Biochemist: The target is a lysozyme inhibitor LprI family protein from Clostridium: MDSKISSNNIPHNKNFINSSNKQTSKNSKKAKIFKTKKQSYLNKLNSTETTLNTRLEKKFAGTTLEMRQAAEERYIIWDKHLNQIYSDLKNTLPINAINNLKKEQIKWISNRDKEAQKKSDLFKGGSIMPIQNLMSIGNSTKKRCYELVNKYMD

The starting nanobody, numbered sequentially along its chain, is: QVQLVESGGGSVQAGGSLRLSCAASGNTSSIKVMGWFRQGPGKEREGVASIMAGSKNTYYTDSVKGRFTISQDNAKNTIYLQMNSLKPEDTAMYFCAGIDEWFLGISSDDDLDYWGRGTQVTVSS

Predicted complex (target, then binder):
């Protein structure tokens, strides 16, 4: 069971083509520091986490409406990152790895939704139930972004 | 690296009170929820109380409602558990725990990111 927007439309990106050439350039007399694709993504994810925590802290401590808005915005932003990561991986991995990734994502979506339902059922019948659901899927989606970057990127 | 250090455990007679403290240190800005767990003799570890950082949203397991109060001092990165009307059944090792994610209610062991070494509470009849 797919998330509504997680499976397509992340831009294609080739790993390390430029980094393999840097060691022999005309400026190679000094060692140069470069960022990997993995490190670039991790920096972006870390910056996103810091920004979201700062921006949403007061809403998470606020009314039930404010908490719902914060949980929803957080999920949407992490889902956007996941879609970008997934699309990049589909455009750079060999076909056997793409097939494995698709199976992983289907299972991951099912497990995410089951976990969110389990956690939100503790509040069945109240306004807190959908907020806990959104918090859970947002948390899982953030975690998945890091998992895919760490597992599949160099 | 986050460290959680509990204090305030001890022995008390039934009907008495104790106040536990848990100080968090290190990279604590990531902690969204803190709480207390306990493990009695021969029992599984269970959640007792939790509080979402910077919030008045608190949660308690049923057996302690009305007797225990969780609170926080954000300036000191510390949470407290005021335990009143203690019963022999409250005898347990009490653990402070923390979670890096937004969460409502009392979490399961699987959701915890950090834990302290625990402090013993013994309630004699």
């Amino acid at each position: 069971m797919d998330s509504k927007i997680s499976s397509n439309n992340i831009p294609h990106n080739k790993n390390f083509i430029n980094s393999s050439n840097k060691q022999t350039s005309k400026n190679s007399k000094k060692a140069k520091i470069f960022k990997t694709k993995k490190q670039s993504y991790l920096n972006k994810l870390n910056s996103t986490e810091t920004t979201l925590n700062t921006r949403l802290e007061k809403k998470f401590a606020g009314t039930t409406l404010e908490m719902r808005q914060a949980a929803e915005e957080r999920y949407i932003i992490w889902d956007k990152h996941l879609n970008q990561i997934y699309s990049d991986l589909k455009n750079t991995l060999p076909i056997n790895a793409i097939n494995n990734l698709k199976k992983e994502q289907i299972k991951w979506i099912s497990n995410r939704d089951k976990e969110a339902q389990k956690k939100s059922d503790l509040f069945k019948g109240g306004s807190i139930m959908p907020i806990q659901n959104l918090m859970s899927i947002g948390n899982s989606t953030k975690k998945r972004c890091y998992e895919l970057v760490n597992k599949y990127m160099d | 690296q986050v460290q959680l250090v509990e204090s305030g455990g001890g022995s008390v007679q039934a009907g008495g009170s104790l106040r536990l403290s848990c100080a968090a240190s290190g990279n604590t800005s990531s902690i969204k929820v803190m709480g207390w767990f306990r493990q009695g003799p021969g029992k599984e570890r269970e959640g007792v109380a939790s509080i979402m950082a910077g919030s008045k949203n608190t949660y308690y397991t049923d057996s302690v409602k009305g007797r225990f109060t969780i609170s926080q001092d954000n300036a000191k990165n510390t949470i407290y558990l005021q335990m009143n009307s203690l019963k022999p059944e409250d005898t347990a090792m009490y653990f402070c725990a923390g979670i890096d994610e937004w969460f409502l209610g009392i979490s399961s062991d699987d959701d915890l990111d950090y834990w302290g070494r625990g402090t013993q509470v013994t309630v004699s009849s």

Every structure and binding effect we discuss is computed rather than measured.

What happens in the first step, with Lys32Arg and Met52Leu in the nanobody?

Structural biologist: Predicted affinity falls sharply. In CDR1, Arg32 still rests against target Asn53 but lacks the lysine's salt bridge to Glu49. In CDR2, Met52 lies against target Phe60, whereas Leu52 only grazes Phe60 and Met67. The pose shifts, and binder Leu104 picks up target Met67. The two weakened contacts may matter in combination, but neither mutation can be blamed alone. The starting design stays.

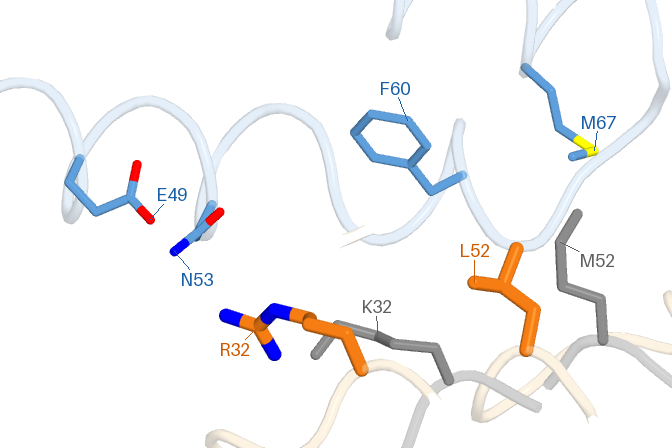
Lys32Arg and Met52Leu near target Glu49, Asn53, Phe60 and Met67, with old side chains gray, new ones orange and target residues blue. These views use one predicted model apiece and draw its polar contacts as dashes; the description keeps to bonds found in a majority of the models.

Biochemist: What about Gly54Trp and Ser55Met in CDR2?

Structural biologist: The pair ranks far worse and is dropped. Gly54 brushes target Ala61, while the tryptophan finds no lasting partner. Met55 keeps the serine's contact with Ala61 and adds Phe60, and binder Leu104 gains Met67. The added packing doesn't explain the result; perhaps the loop accommodates such bulk poorly.

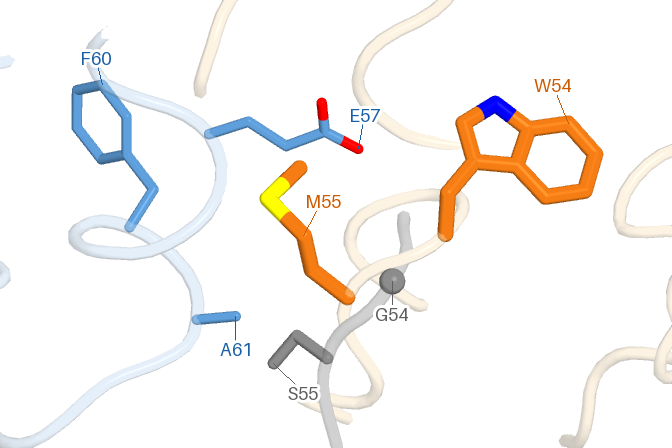
Ser55Met and Gly54Trp with target Glu57, Phe60 and Ala61.

Biochemist: And Gly54Leu, Asn57Gln and Asp100Val together?

Structural biologist: They are strongly disfavored by the calculation. The original residues make only glancing contacts: Gly54 with target Ala61, Asn57 with Phe60 and Met67, and Asp100, in CDR3, with Lys142. The variant cannot be placed reliably on the target, so the cause stays unclear.

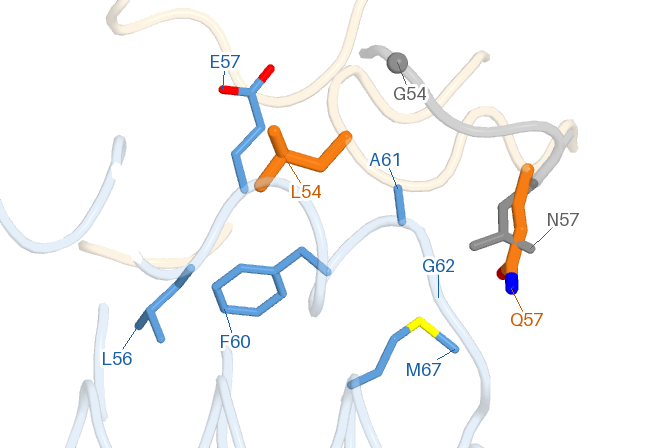
Asn57Gln and Gly54Leu, overlaid on the earlier pose, near target Phe60, Ala61, Gly62 and Met67.

Biochemist: How do Ser55Asn and Asp111Gln fare?

Structural biologist: They are predicted to impair binding severely. Ser55 sits against target Ala61, and Asp111 in CDR3 forms a salt bridge with target Lys119, though it also lies near the like-charged Glu115. Neutral glutamine gives up that ion pair, a plausible cost, but the new pose is too uncertain to interpret.

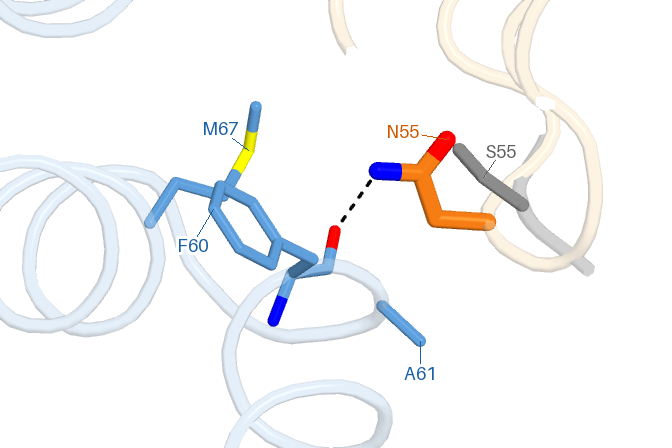
Ser55Asn with target Phe60, Ala61 and Met67.

Biochemist: What comes of Lys32Gln, Asp100Glu and Leu104Met?

Structural biologist: Predicted affinity is much lower, with no dependable pose. Glutamine removes the charge that pairs with target Glu49, and glutamate lengthens a side chain near Lys142. Leu104 in CDR3 nestles among target Phe123, Ile128, Ile131 and Met135, with a backbone hydrogen bond to Gln132. Branched leucine may fit that hydrophobic patch better than flexible methionine, though this step doesn't isolate it.

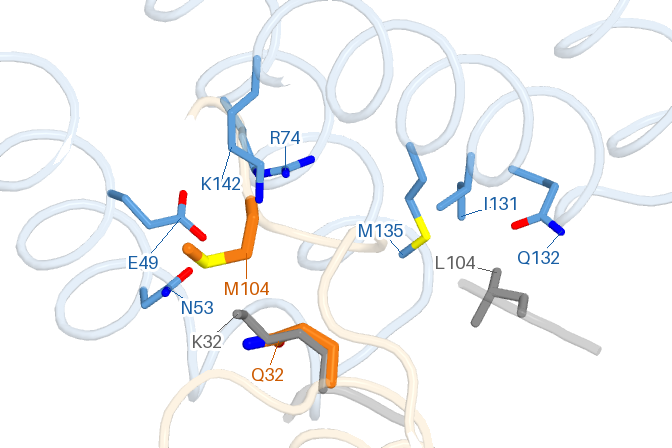
Leu104Met and Lys32Gln, overlaid on the earlier pose, near target Glu49, Asn53, Ile131, Gln132 and Met135.

Biochemist: What about Gly105Asp and Asp111Pro in CDR3?

Structural biologist: That variant ranks far below the starting design. Gly105 lightly touches target Phe123, so aspartate would bring a charge beside an aromatic ring. Proline removes the salt bridge to target Lys119 and constrains the backbone. Either could hurt, but there is no trustworthy pose to check against.

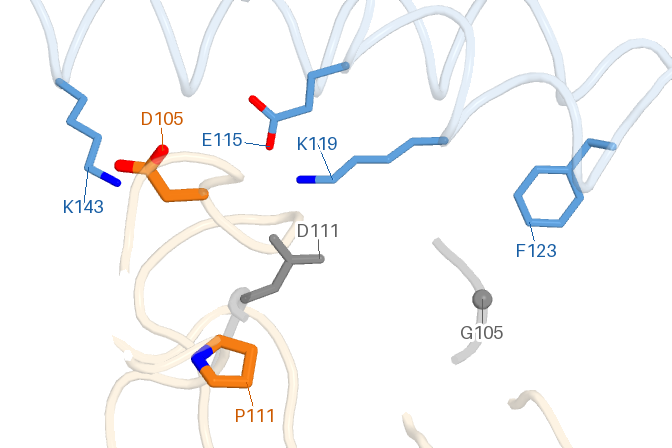
Gly105Asp and Asp111Pro, overlaid on the earlier pose, near target Glu115, Lys119 and Phe123.

Biochemist: And Met52Phe with Glu101Asp?

Structural biologist: Predicted affinity falls steeply, leaving the starting sequence as the best design so far. Met52 meets target Phe60, and Glu101 in CDR3 lies against Asn139. A rigid ring might crowd the first site and a shorter acid might fall short at the second, although the variant's placement is unresolved.

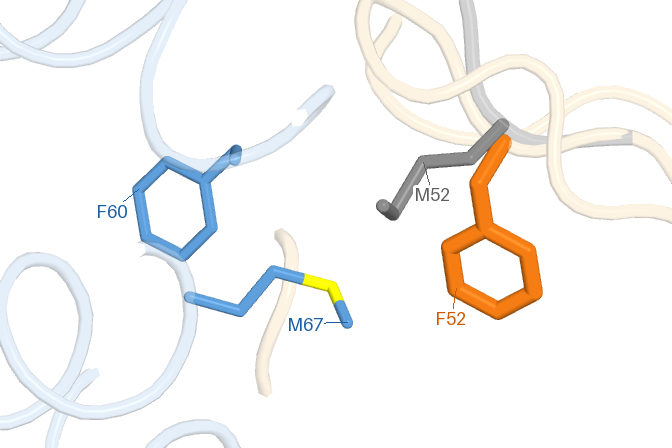
Met52Phe, overlaid on the earlier pose, with target Phe60 and Met67.

Biochemist: What do Lys32Arg, Phe103Leu and Gly105Leu do?

Structural biologist: Predicted affinity rises, and all three are carried forward. Phe103 lies against target Lys119 and Gln132, whereas Leu103 contacts Gln132, Met135 and Ser136. Where glycine only skims Phe123, Leu105 covers both Leu122 and Phe123 and makes a backbone hydrogen bond to Gln132. Binder Tyr59 also gains target Ile128, and binder Trp102 gains a hydrogen bond to Asn53.

Arg32 again keeps Asn53 and loses the Glu49 salt bridge, so that bridge is dispensable here. Fuller hydrophobic coverage of the target's helical surface is a likely explanation, but the credit belongs to the set.

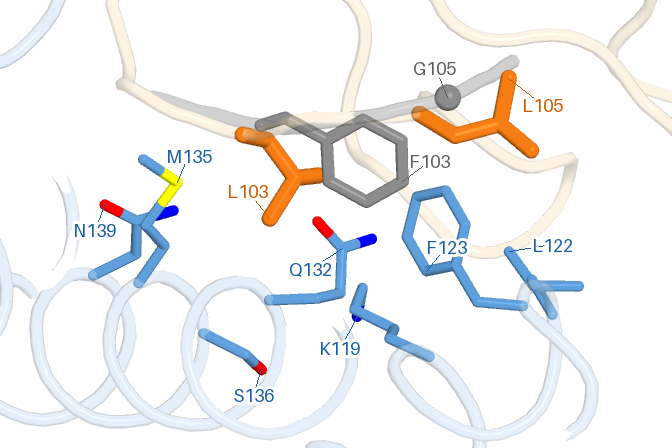
Phe103Leu and Gly105Leu with target Lys119, Leu122, Phe123, Gln132, Met135 and Ser136.

Biochemist: On that design, how do Asn57Leu and Asp109Ser fare?

Structural biologist: The calculation strongly disfavors them. Leu57 keeps contact with target Met67 but cannot reproduce the asparagine's hydrogen bond to the Gly62 backbone. In CDR3, Asp109 has a salt bridge to target Lys118, while serine has no stable partner. Packing also disappears between binder Tyr59, Leu103 and Leu104 and target Ile128, Met135 and Gln132, respectively. The two polar links may help seat the hydrophobic center.

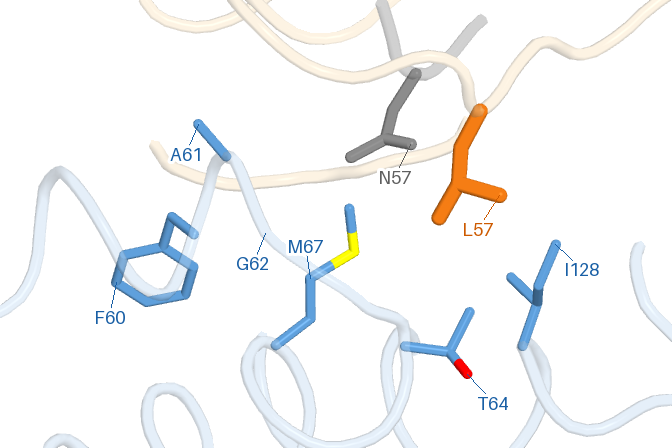
Asn57Leu with target Phe60, Gly62, Met67 and Ile128.

Biochemist: What about Gly54Ser, Leu105Phe and Ser107Ala?

Structural biologist: Predicted affinity is essentially unchanged, so they aren't kept. Ser54 brushes target Ala61 as glycine does. Phe105 preserves the contacts with Leu122 and Phe123 and the backbone hydrogen bond to Gln132, suggesting that either large hydrophobic residue can serve. Ala107 in CDR3 retains a faint contact with Leu122 but not Lys119. The pose shifts, bringing binder Asp110 near target Glu115, while binder Met52 loses its packing against Phe60, and Leu104 against Phe123 and Gln132.

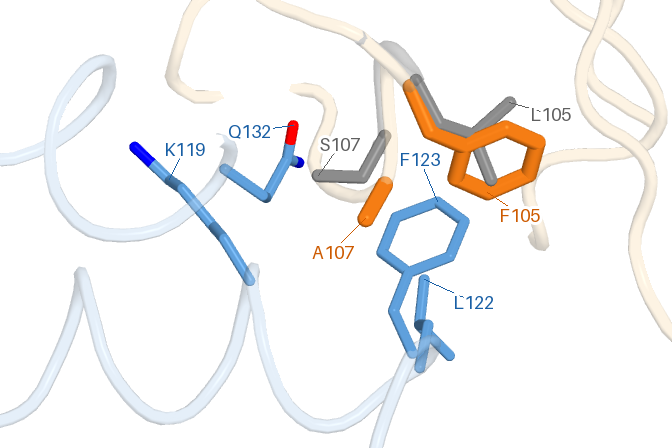
Leu105Phe and Ser107Ala with target Lys119, Leu122, Phe123 and Gln132.

Biochemist: And Trp102Met with Leu104Val?

Structural biologist: These are predicted to impair binding greatly, and no reliable pose emerges. Trp102 in CDR3 rests against target Phe60 and Arg74, hydrogen-bonds to Asn53 and has a backbone hydrogen bond to Asn139. Leu104 fills the patch around target Ile128, Ile131 and Met135. Methionine lacks the broad ring and its hydrogen-bond donor, and valine has less reach, so together they probably leave the center underfilled.

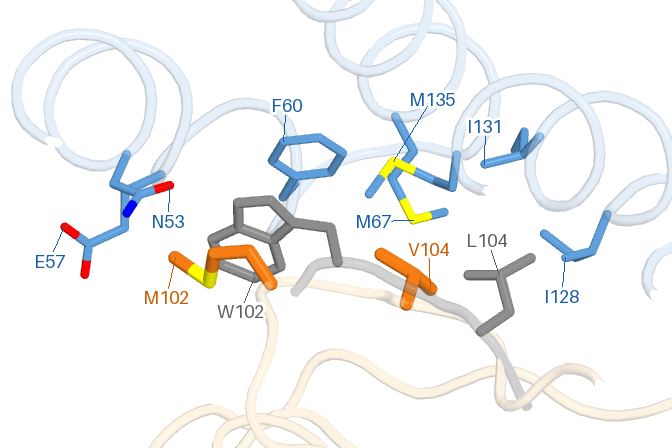
Leu104Val and Trp102Met with target Asn53, Phe60, Ile128, Ile131 and Met135.

Biochemist: How does the step with Arg32Ser and Asp109Thr turn out?

Structural biologist: It ranks far worse than the best design so far. Arg32 reaches target Asn53, and Asp109 pairs with Lys118. Short, neutral replacements could forfeit both, though their contacts cannot be modelled with confidence. Both variants lacking Asp109 fare poorly, but each carries a second mutation.

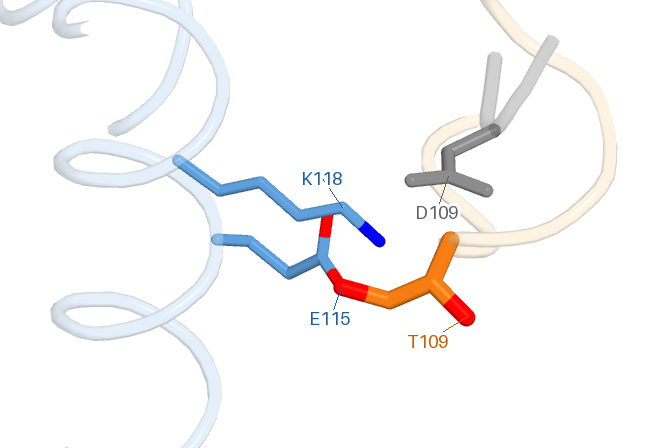
Asp109Thr with target Glu115 and Lys118.

Biochemist: What happens with Tyr59Ile and Glu101Trp?

Structural biologist: Predicted affinity is far lower, and the pair is discarded. Tyr59 in CDR2 lies across target Phe123 and Ile128. Glu101 by now forms salt bridges with target Arg74 and Lys142 and touches Asn139, despite the nearby Glu49. Tryptophan cannot replace those ion pairs, and isoleucine offers no flat ring. Both are plausible costs, but the variant's pose is uncertain.

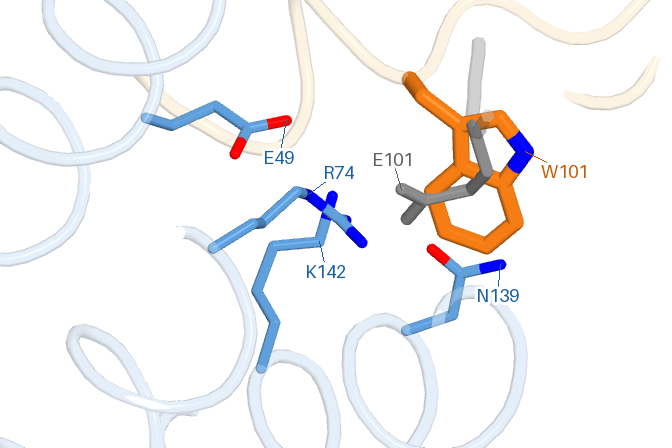
Glu101Trp, overlaid on the earlier pose, with target Glu49, Arg74, Asn139 and Lys142.

Biochemist: What about Ala53Thr and Lys56Gly in CDR2?

Structural biologist: They are predicted to improve binding, giving a new best design so far. Neither position holds a steady contact with the target, before or after. Elsewhere, binder Arg32 and Met52 lose their packing against target Asn53 and Phe60, respectively, and Trp102 loses its hydrogen bond to Asn53. The contacts don't explain the gain; a change in the loop's preferred shape is one possibility.

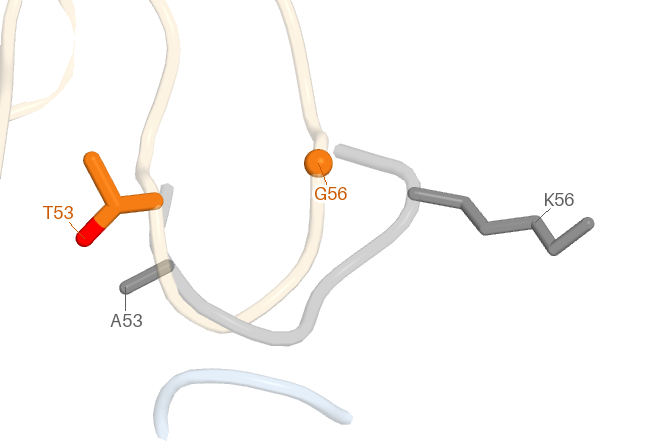
Ala53Thr and Lys56Gly, with no target residue near enough to draw.

Biochemist: And Thr58Ala with Asp100Asn?

Structural biologist: The calculation favors this pair, and both are kept. Position 58 in CDR2 loses a hydroxyl and some bulk, and position 100 in CDR3 loses a negative charge. Neither the old nor the new residues engage the target consistently, so the benefit may be indirect.

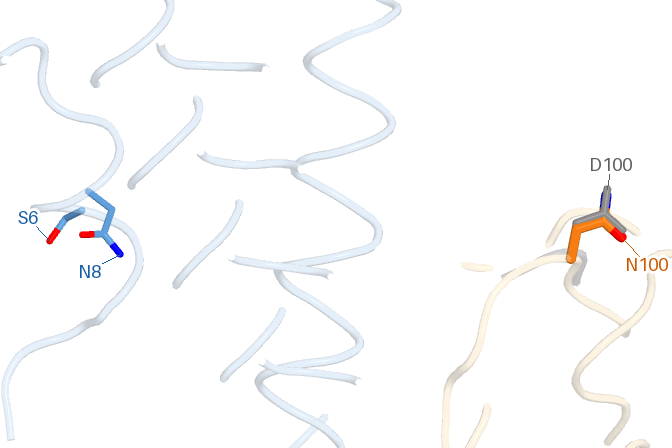
Asp100Asn with target Ser6 and Asn8.

Biochemist: What do Thr28Ile and Met52Leu do?

Structural biologist: The variant ranks about level and isn't adopted. Position 28 in CDR1 has no lasting target contact either way. Met52 now only skims target Phe60 and Met135, and leucine skims just Phe60. With little packing left to lose, position 52 may matter less than in the starting design.

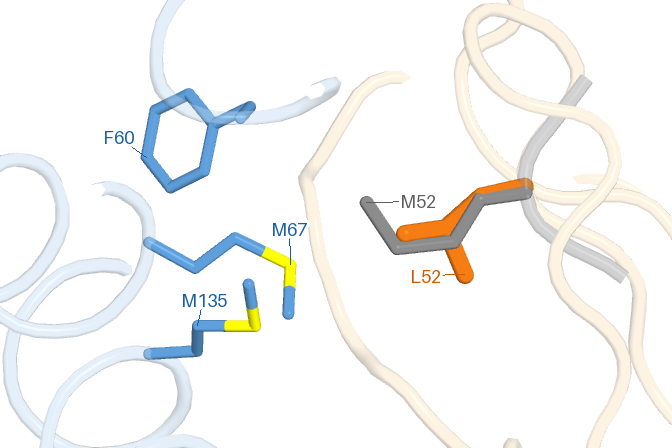
Met52Leu with target Phe60, Met67 and Met135.

Biochemist: Which design comes out best overall?

Structural biologist: The one carrying Lys32Arg, Ala53Thr, Lys56Gly, Thr58Ala, Asp100Asn, Phe103Leu and Gly105Leu. Its predicted affinity is far higher than the starting design's, and its interface is modelled with confidence.

Its sequence is: QVQLVESGGGSVQAGGSLRLSCAASGNTSSIRVMGWFRQGPGKEREGVASIMTGSGNAYYTDSVKGRFTISQDNAKNTIYLQMNSLKPEDTAMYFCAGINEWLLLISSDDDLDYWGRGTQVTVSS

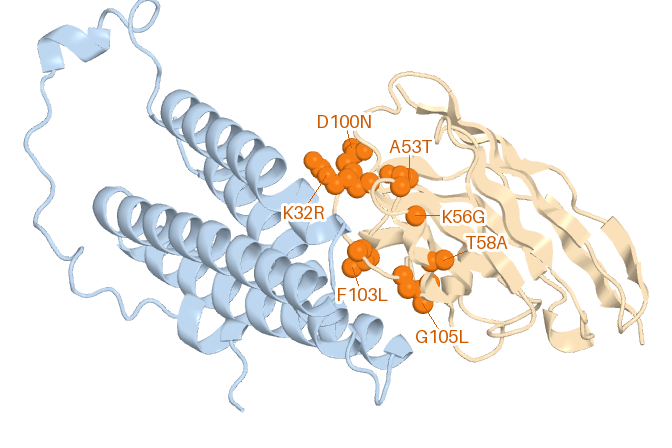
The whole final complex, with the target pale blue, the binder pale orange and side chains that differ from the start as orange spheres.

Biochemist: So what does this target want from a binder?

Structural biologist: The predictions favor a hydrophobic stretch of CDR3 laid across its helices. Binder Trp102 supplies a broad ring against target Asn53, Phe60, Arg74 and Met135. Leucines at 103 and 104, with leucine or phenylalanine at 105, cover the surface around target Leu122, Phe123, Ile128, Ile131 and Met135. Backbone hydrogen bonds tie this stretch to Gln132 and Asn139, and binder Tyr59 extends the packing.

Around that center, they favor acids at binder 101, 109 and 111. Glu101 pairs with target Arg74 and Lys142, and Asp111 with Lys119; Asp109 is less certain, since its bridge to Lys118 isn't among the final contacts. A long, basic residue at binder 32 reaches target Asn53, finally through a hydrogen bond, and a small Ser55 fits against Ala61.

They disfavor combinations that shrink binder 102 and 104, replace those acids, or put bulky residues at 54 and 55. Every step changes several residues at once, so each preference for a single position remains an inference.